Ranking nanobody mutants against ArsD

The target is the arsenical resistance operon transcriptional repressor ArsD from Enterococcus.

Target sequence: MIISYYVFDQIDDEELFIFKSLHEDFATKEFYNRTNVKKLETNLFILSNSIKPFIENSEIFELLRREDIKSLPIIEIDKQIVKIGNYLSLEELSELTGIGMSVQRKD

Starting nanobody binder, numbered sequentially along the chain: EVQLVESGGGLVQAGGSLRLFCAASGFTSTSGLDAWLRQAPGKRREWVATIFSGGTTIYADSVKDRFTISRDNAKNTVSLQMNSLKPEDTAIYFCARSTFSGVGGVVRIKLYWGQGTQVTVSS

All structures and outcomes here are computed predictions, not measurements.

1. Problem: Is predicted binding tighter or looser after L111->Y in the binder's CDR3? The reference is the starting design, which has no reliable placement on the target, so the contacts of L111 are unknown. Solution: Looser, and L111 stays. The mutant cannot be placed reliably either. Tyrosine may be too bulky or polar here, but there are no contacts to confirm this.

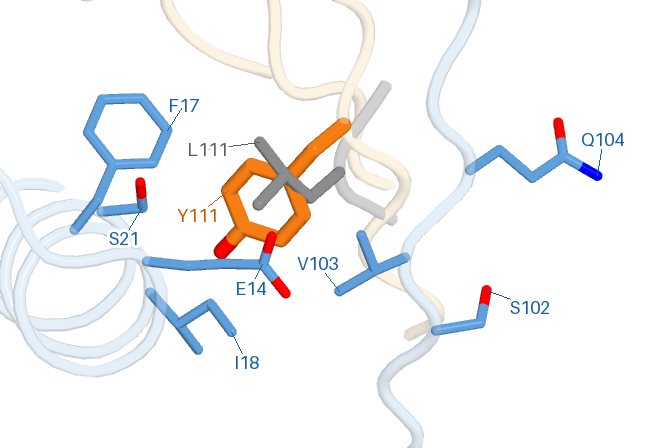
L111->Y near target F17, I18 and V103, with the old side chain gray, the new one orange and target residues blue. Each close-up shows one of several predicted models, with close polar atoms joined by dashes; the text follows the consensus of the predictions, so the two can differ.

2. Problem: Is G102->F, at a binder CDR3 glycine with no established partners, bad news for predicted binding? Solution: Yes, it's bad news, and the glycine is kept. The binding geometry remains uncertain. Adding a large ring could crowd the loop or restrict a bend that glycine allows.

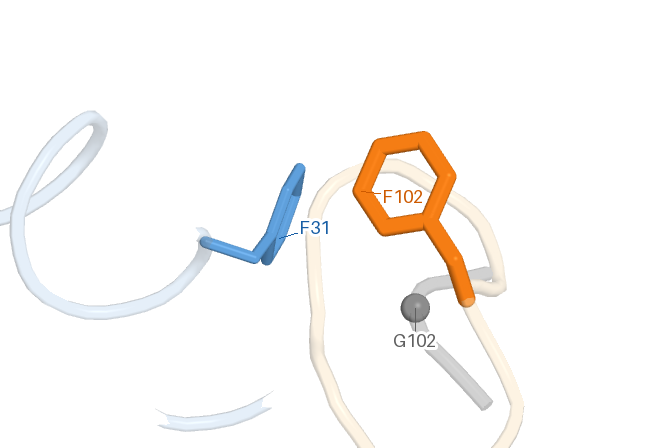
Binder mutation G102->F beside target F31.

3. Problem: Will Y112->L in CDR3 let the binder engage the target more strongly? What the tyrosine touches is unresolved. Solution: No, it is predicted to engage about as strongly, so the reference stands. The mutant also lacks a dependable pose, though the tie suggests that a sizeable nonpolar side chain can stand in for the ring.

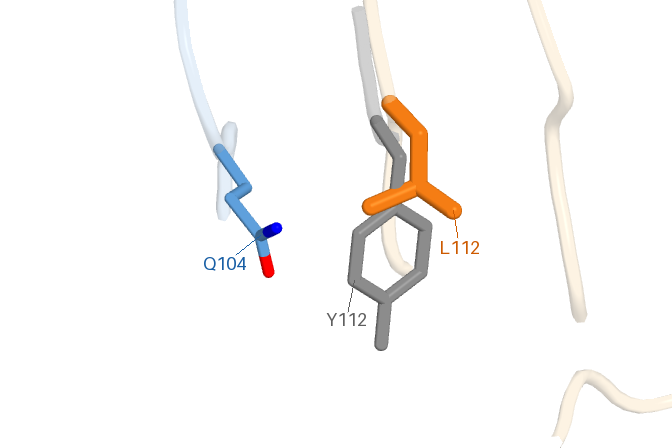
Binder mutation Y112->L beside target Q104.

4. Problem: Is F100->Q/Y112->Q an upgrade over the reference for binding? Neither of these aromatic residues in the binder's CDR3 has assignable contacts. Solution: No, it's a predicted downgrade, and neither mutation is kept. The mutant's placement is unsettled. Trading rings for polar amides may remove useful hydrophobic surface, but the cost of each mutation cannot be separated.

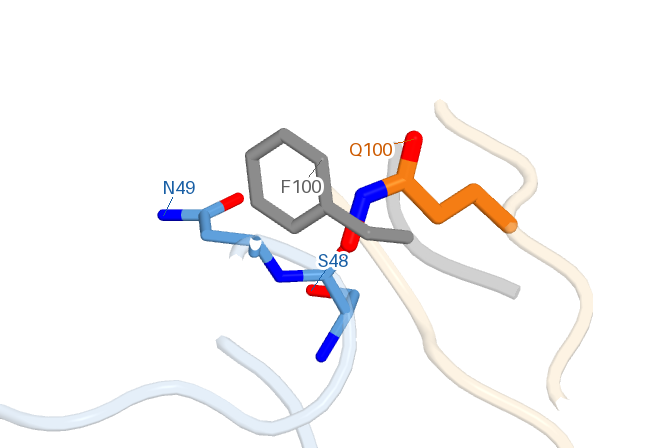
F100->Q near target S48 and N49, with the reference binder laid onto the mutant's pose.

5. Problem: Is the I109->V mutant expected to keep, gain or lose binding? The partners of this binder CDR3 isoleucine are undetermined. Solution: It is likely to lose binding, so I109 stays. No trustworthy pose shows why. Valine keeps the branching of isoleucine but is a carbon shorter, which suggests that reach matters here.

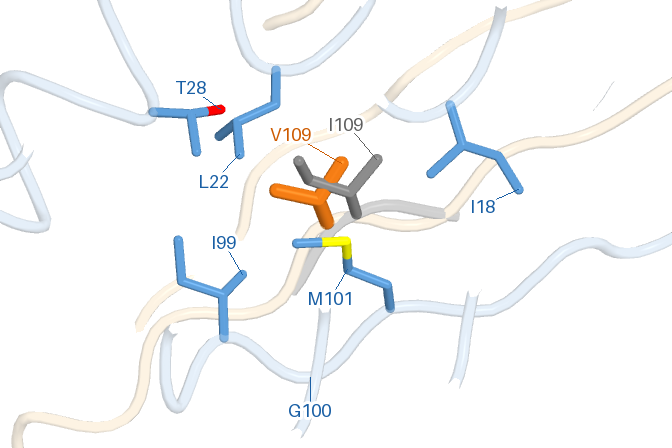
Binder mutation I109->V among target L22, T28, I99 and M101.

6. Problem: Is modelled binding tighter or looser after S98->N/F100->T? These binder CDR3 residues have no defined contacts in the reference. Solution: Looser, and the pair is dropped. The mutant's contacts are equally uncertain. Like mutant 4, it gives up the F100 ring, which is a plausible shared cause, although the larger residue at position 98 could also be responsible.

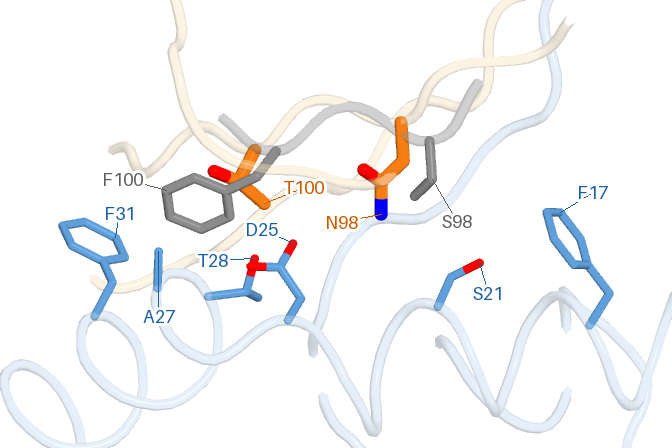
Binder mutations S98->N/F100->T near target S21, T28 and F31.

7. Problem: Is G32->S/K110->T bad news for predicted binding? Binder G32 lies in CDR1 and K110 in CDR3, and neither has known partners. Solution: No, it's good news, and this mutant becomes the reference. The binder now adopts a well-defined pose, with S32 resting against target D25 and T110 hydrogen bonding to target S102. Serine may steady CDR1, while threonine may favor an extended CDR3 backbone alongside the target's strand. Neither mutation can be credited alone.

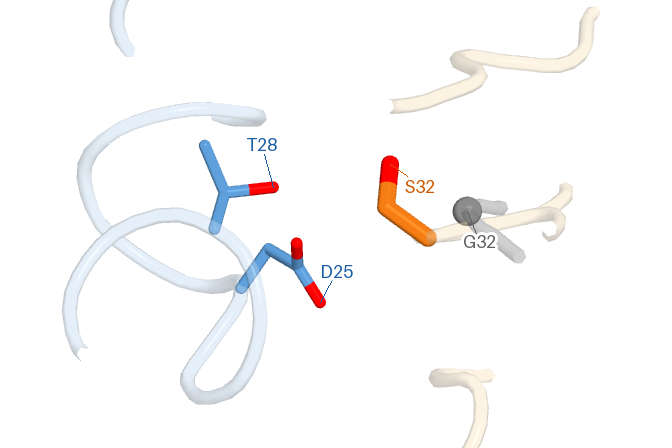
Binder mutation G32->S near target D25 and T28.

8. Problem: Will V107->A let the binder engage the target more strongly? This CDR3 valine lies against target F31, Y32 and I99, and its backbone hydrogen bonds to that of target G100. Solution: No, it is predicted to engage about as strongly, and the reference is unchanged. Alanine keeps these contacts except the one with target Y32, while binder W47 loses touch with target Q10. The full bulk of valine appears dispensable.

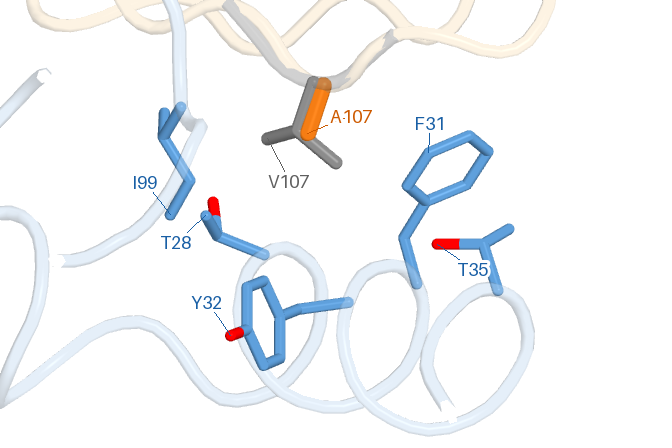
Binder mutation V107->A near target F31, Y32 and I99.

9. Problem: Is I109->S an upgrade over the reference? Binder I109 nestles against target L22, T28 and I99, and forms backbone hydrogen bonds with target G100 and S102. Solution: No, it's a large downgrade in predicted binding, and I109 is retained. The mutant no longer has a reliable pose. Small, polar serine probably cannot fill this mostly hydrophobic patch, which fits the milder loss with valine.

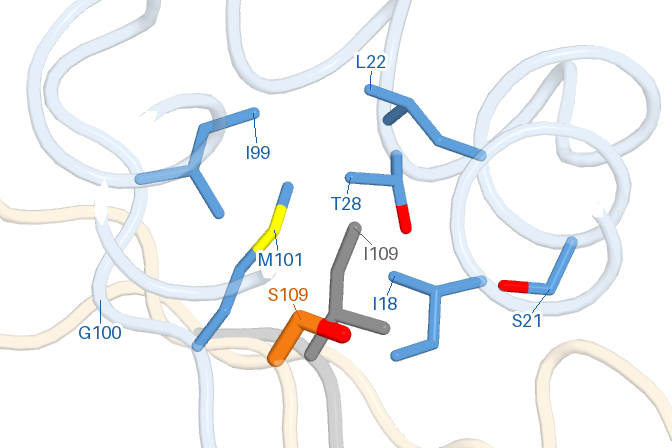
Binder mutation I109->S among target L22, T28 and I99.

10. Problem: Is the CDR3 mutant S98->H/L111->P expected to keep, gain or lose binding? Binder S98 hydrogen bonds to target S21. Binder L111 contacts target F17, I18 and V103, and pairs its backbone with target S102 and Q104. Solution: It is likely to lose a great deal, and the reference stands. No dependable pose remains. Proline lacks the backbone NH used in strand pairing, and histidine may crowd the space serine occupies, so either could do the damage.

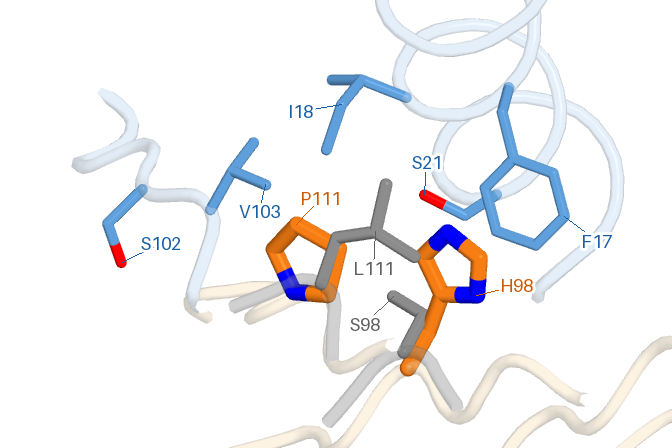
S98->H/L111->P near target F17, S21, S102 and V103, with the mutant laid onto the reference pose.

11. Problem: Is predicted binding tighter or looser after Y112->N? In the reference, binder Y112 leans on target Q104. Solution: Looser, so Y112 stays. The mutant's position on the target becomes uncertain. Since leucine is tolerated in mutant 3 and glutamine is part of the poorer mutant 4, this position seems to prefer a broad nonpolar surface to an amide.

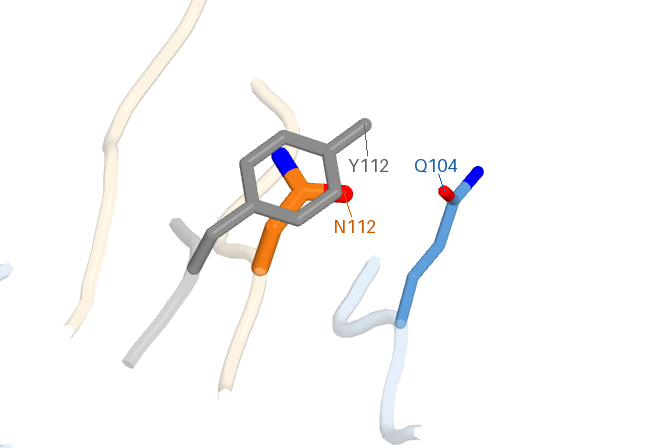
Binder mutation Y112->N beside target Q104.

12. Problem: Is F52->N in CDR2 bad news for predicted binding? The ring of binder F52 sits against target E24. Solution: No, it's very good news, and this mutant becomes the reference. N52 hydrogen bonds to the backbone of target E24 and contacts target D25. Elsewhere, binder S32 gains hydrogen bonds to target D25 and T28, and binder E1 forms a salt bridge with target K106, while binder W113 loses its backbone bond to target Q104. A compact hydrogen bond donor probably suits this acidic patch much better than a hydrophobic ring does.

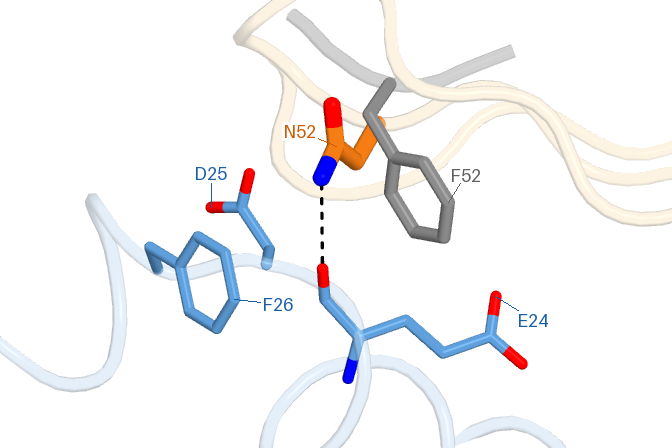
Binder mutation F52->N near target E24, D25 and F26.

13. Problem: Will V107->Y/I109->H let the binder engage the target more strongly? Binder V107 touches target F31, Y32 and I99, and binder I109 touches target L22 and I99. Their backbones pair with the target strand at G100 and S102. Solution: No, it is predicted to engage far less strongly, and the pair is dropped. The mutant cannot be placed with confidence. Histidine may fit poorly where other replacements for isoleucine also cost, and tyrosine may be too large, but their effects are not separated.

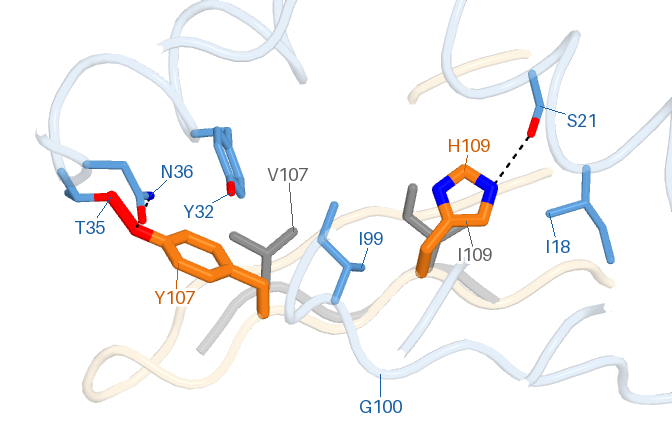
Binder mutations V107->Y/I109->H near target I18, Y32, I99 and G100.

14. Problem: Is V107->G an upgrade over the reference? Binder V107 still meets target F31, Y32 and I99, with a backbone hydrogen bond to target G100. Solution: Yes, it's a predicted upgrade, and it becomes the reference. G107 keeps only the backbone bond, and binder L33 loses contact with target F17, so the contacts do not explain the gain. Glycine may let the loop bend with less strain, which is compatible with the alanine mutant's hint that side-chain packing adds little here.

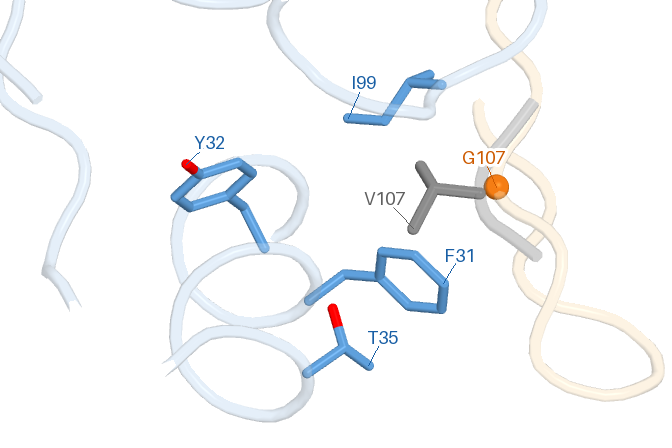
Binder mutation V107->G near target F31, Y32 and I99.

15. Problem: Is the S32->K mutant expected to keep, gain or lose binding? Binder S32 in CDR1 sits against target D25 and hydrogen bonds to it and to target T28. Solution: It is likely to lose binding, so S32 stays. Lysine only grazes target D25, and the serine's hydrogen bonds disappear. Binder S53 also loses its backbone bond to that aspartate, although binder F100 gains contact with target A27. Despite its complementary charge, lysine is probably too long to settle here.

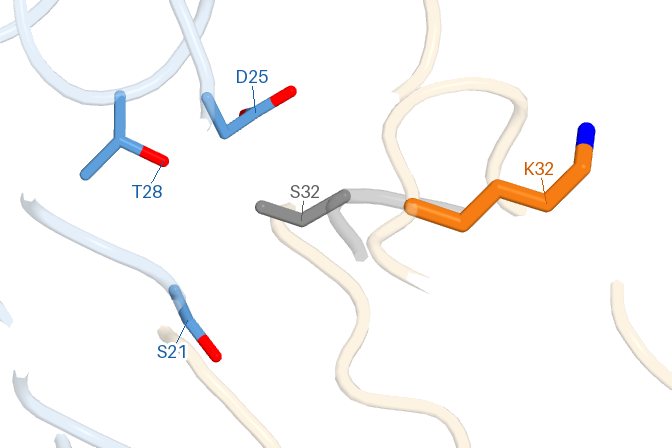
Binder mutation S32->K near target S21, D25 and T28.

16. Problem: Is modelled binding tighter or looser after L33->V? This binder CDR1 leucine lies across target helix residues K20, S21 and E24. Solution: Much looser, and L33 is kept. Valine touches target D25 instead, and neighboring binder S32 loses its hold on target D25 and T28. New contacts from binder F100 to target A27 and binder L111 to target I18 do not compensate. Valine is shorter and branches nearer the backbone, so it likely misses the leucine's site and shifts CDR1.

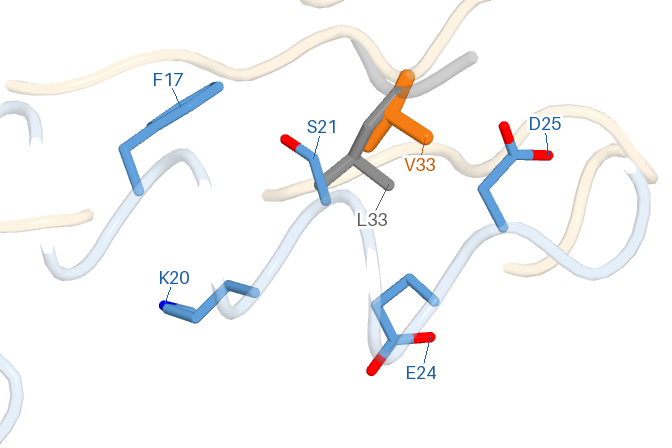
Binder mutation L33->V near target K20, S21, E24 and D25.

17. Problem: Is S32->N bad news for predicted binding? In the reference, binder S32 hydrogen bonds to target D25 and T28. Solution: No, it is neither good nor bad, and the reference stands. Asparagine merely brushes target D25, while binder F100 gains contact with target A27 and binder I109 with target S21. These gains may offset the lost hydrogen bonds. Unlike lysine, asparagine also spares the backbone bond from binder S53 to target D25, which may help explain the difference.

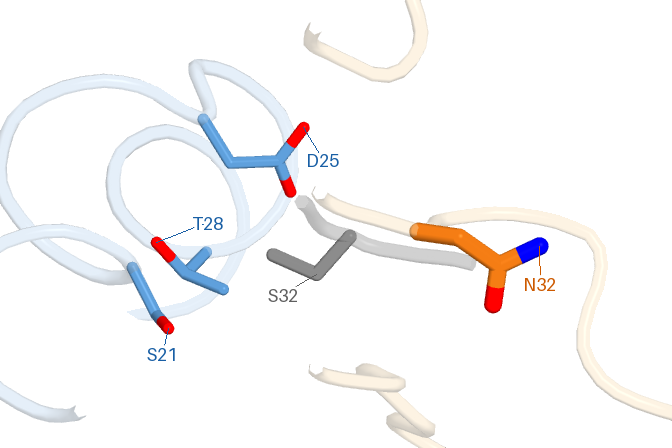
Binder mutation S32->N near target S21, D25 and T28.

The best design overall is mutant 14, which carries G32->S/F52->N/V107->G/K110->T. Its predicted binding is far better than that of the start, and its interface is modelled with confidence.

Its sequence: EVQLVESGGGLVQAGGSLRLFCAASGFTSTSSLDAWLRQAPGKRREWVATINSGGTTIYADSVKDRFTISRDNAKNTVSLQMNSLKPEDTAIYFCARSTFSGVGGVGRITLYWGQGTQVTVSS

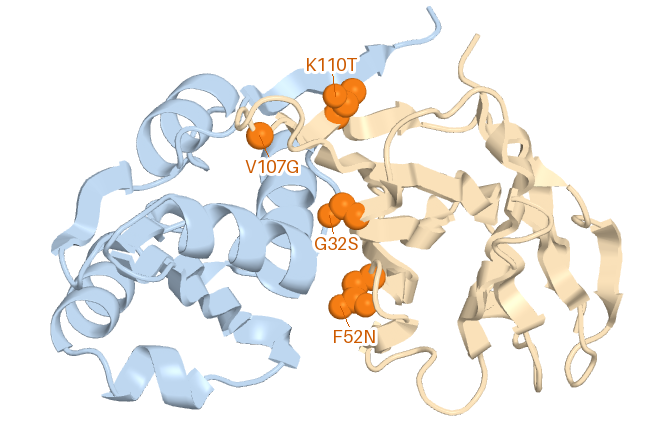
The final complex, with the target pale blue, the binder pale orange and side chains that differ from the start as orange spheres.

The predictions favor a binder whose CDR3 pairs backbone to backbone with target G100, S102 and Q104, anchored by aliphatic side chains. Binder I109 meets target T28, I99 and M101, and binder L111 meets target E14, F17 and V103. Around these anchors, the preferred binder residues are glycine at 107 and a large hydrophobic or aromatic residue at 112. Binder S98 and T110 supply hydrogen bonds, and F100 covers target T28 and F31, though none of these is tested alone.

At the acidic patch of target E24 and D25, the predictions favor compact polar binder residues: asparagine at 52, and serine or asparagine at 32. Binder position 33 does best with leucine reaching across the target helix. Untested framework contacts extend the interface, including a salt bridge from binder R45 to target D12 and a hydrogen bond from binder W113 to target E14.

On the binder, the predictions disfavor shortening L33 or I109, aromatic rings at 52, 102 or 111, lysine at 32 and asparagine at 112. Proline in the paired strand and removal of the F100 ring also look risky, although that evidence comes only from combined mutations.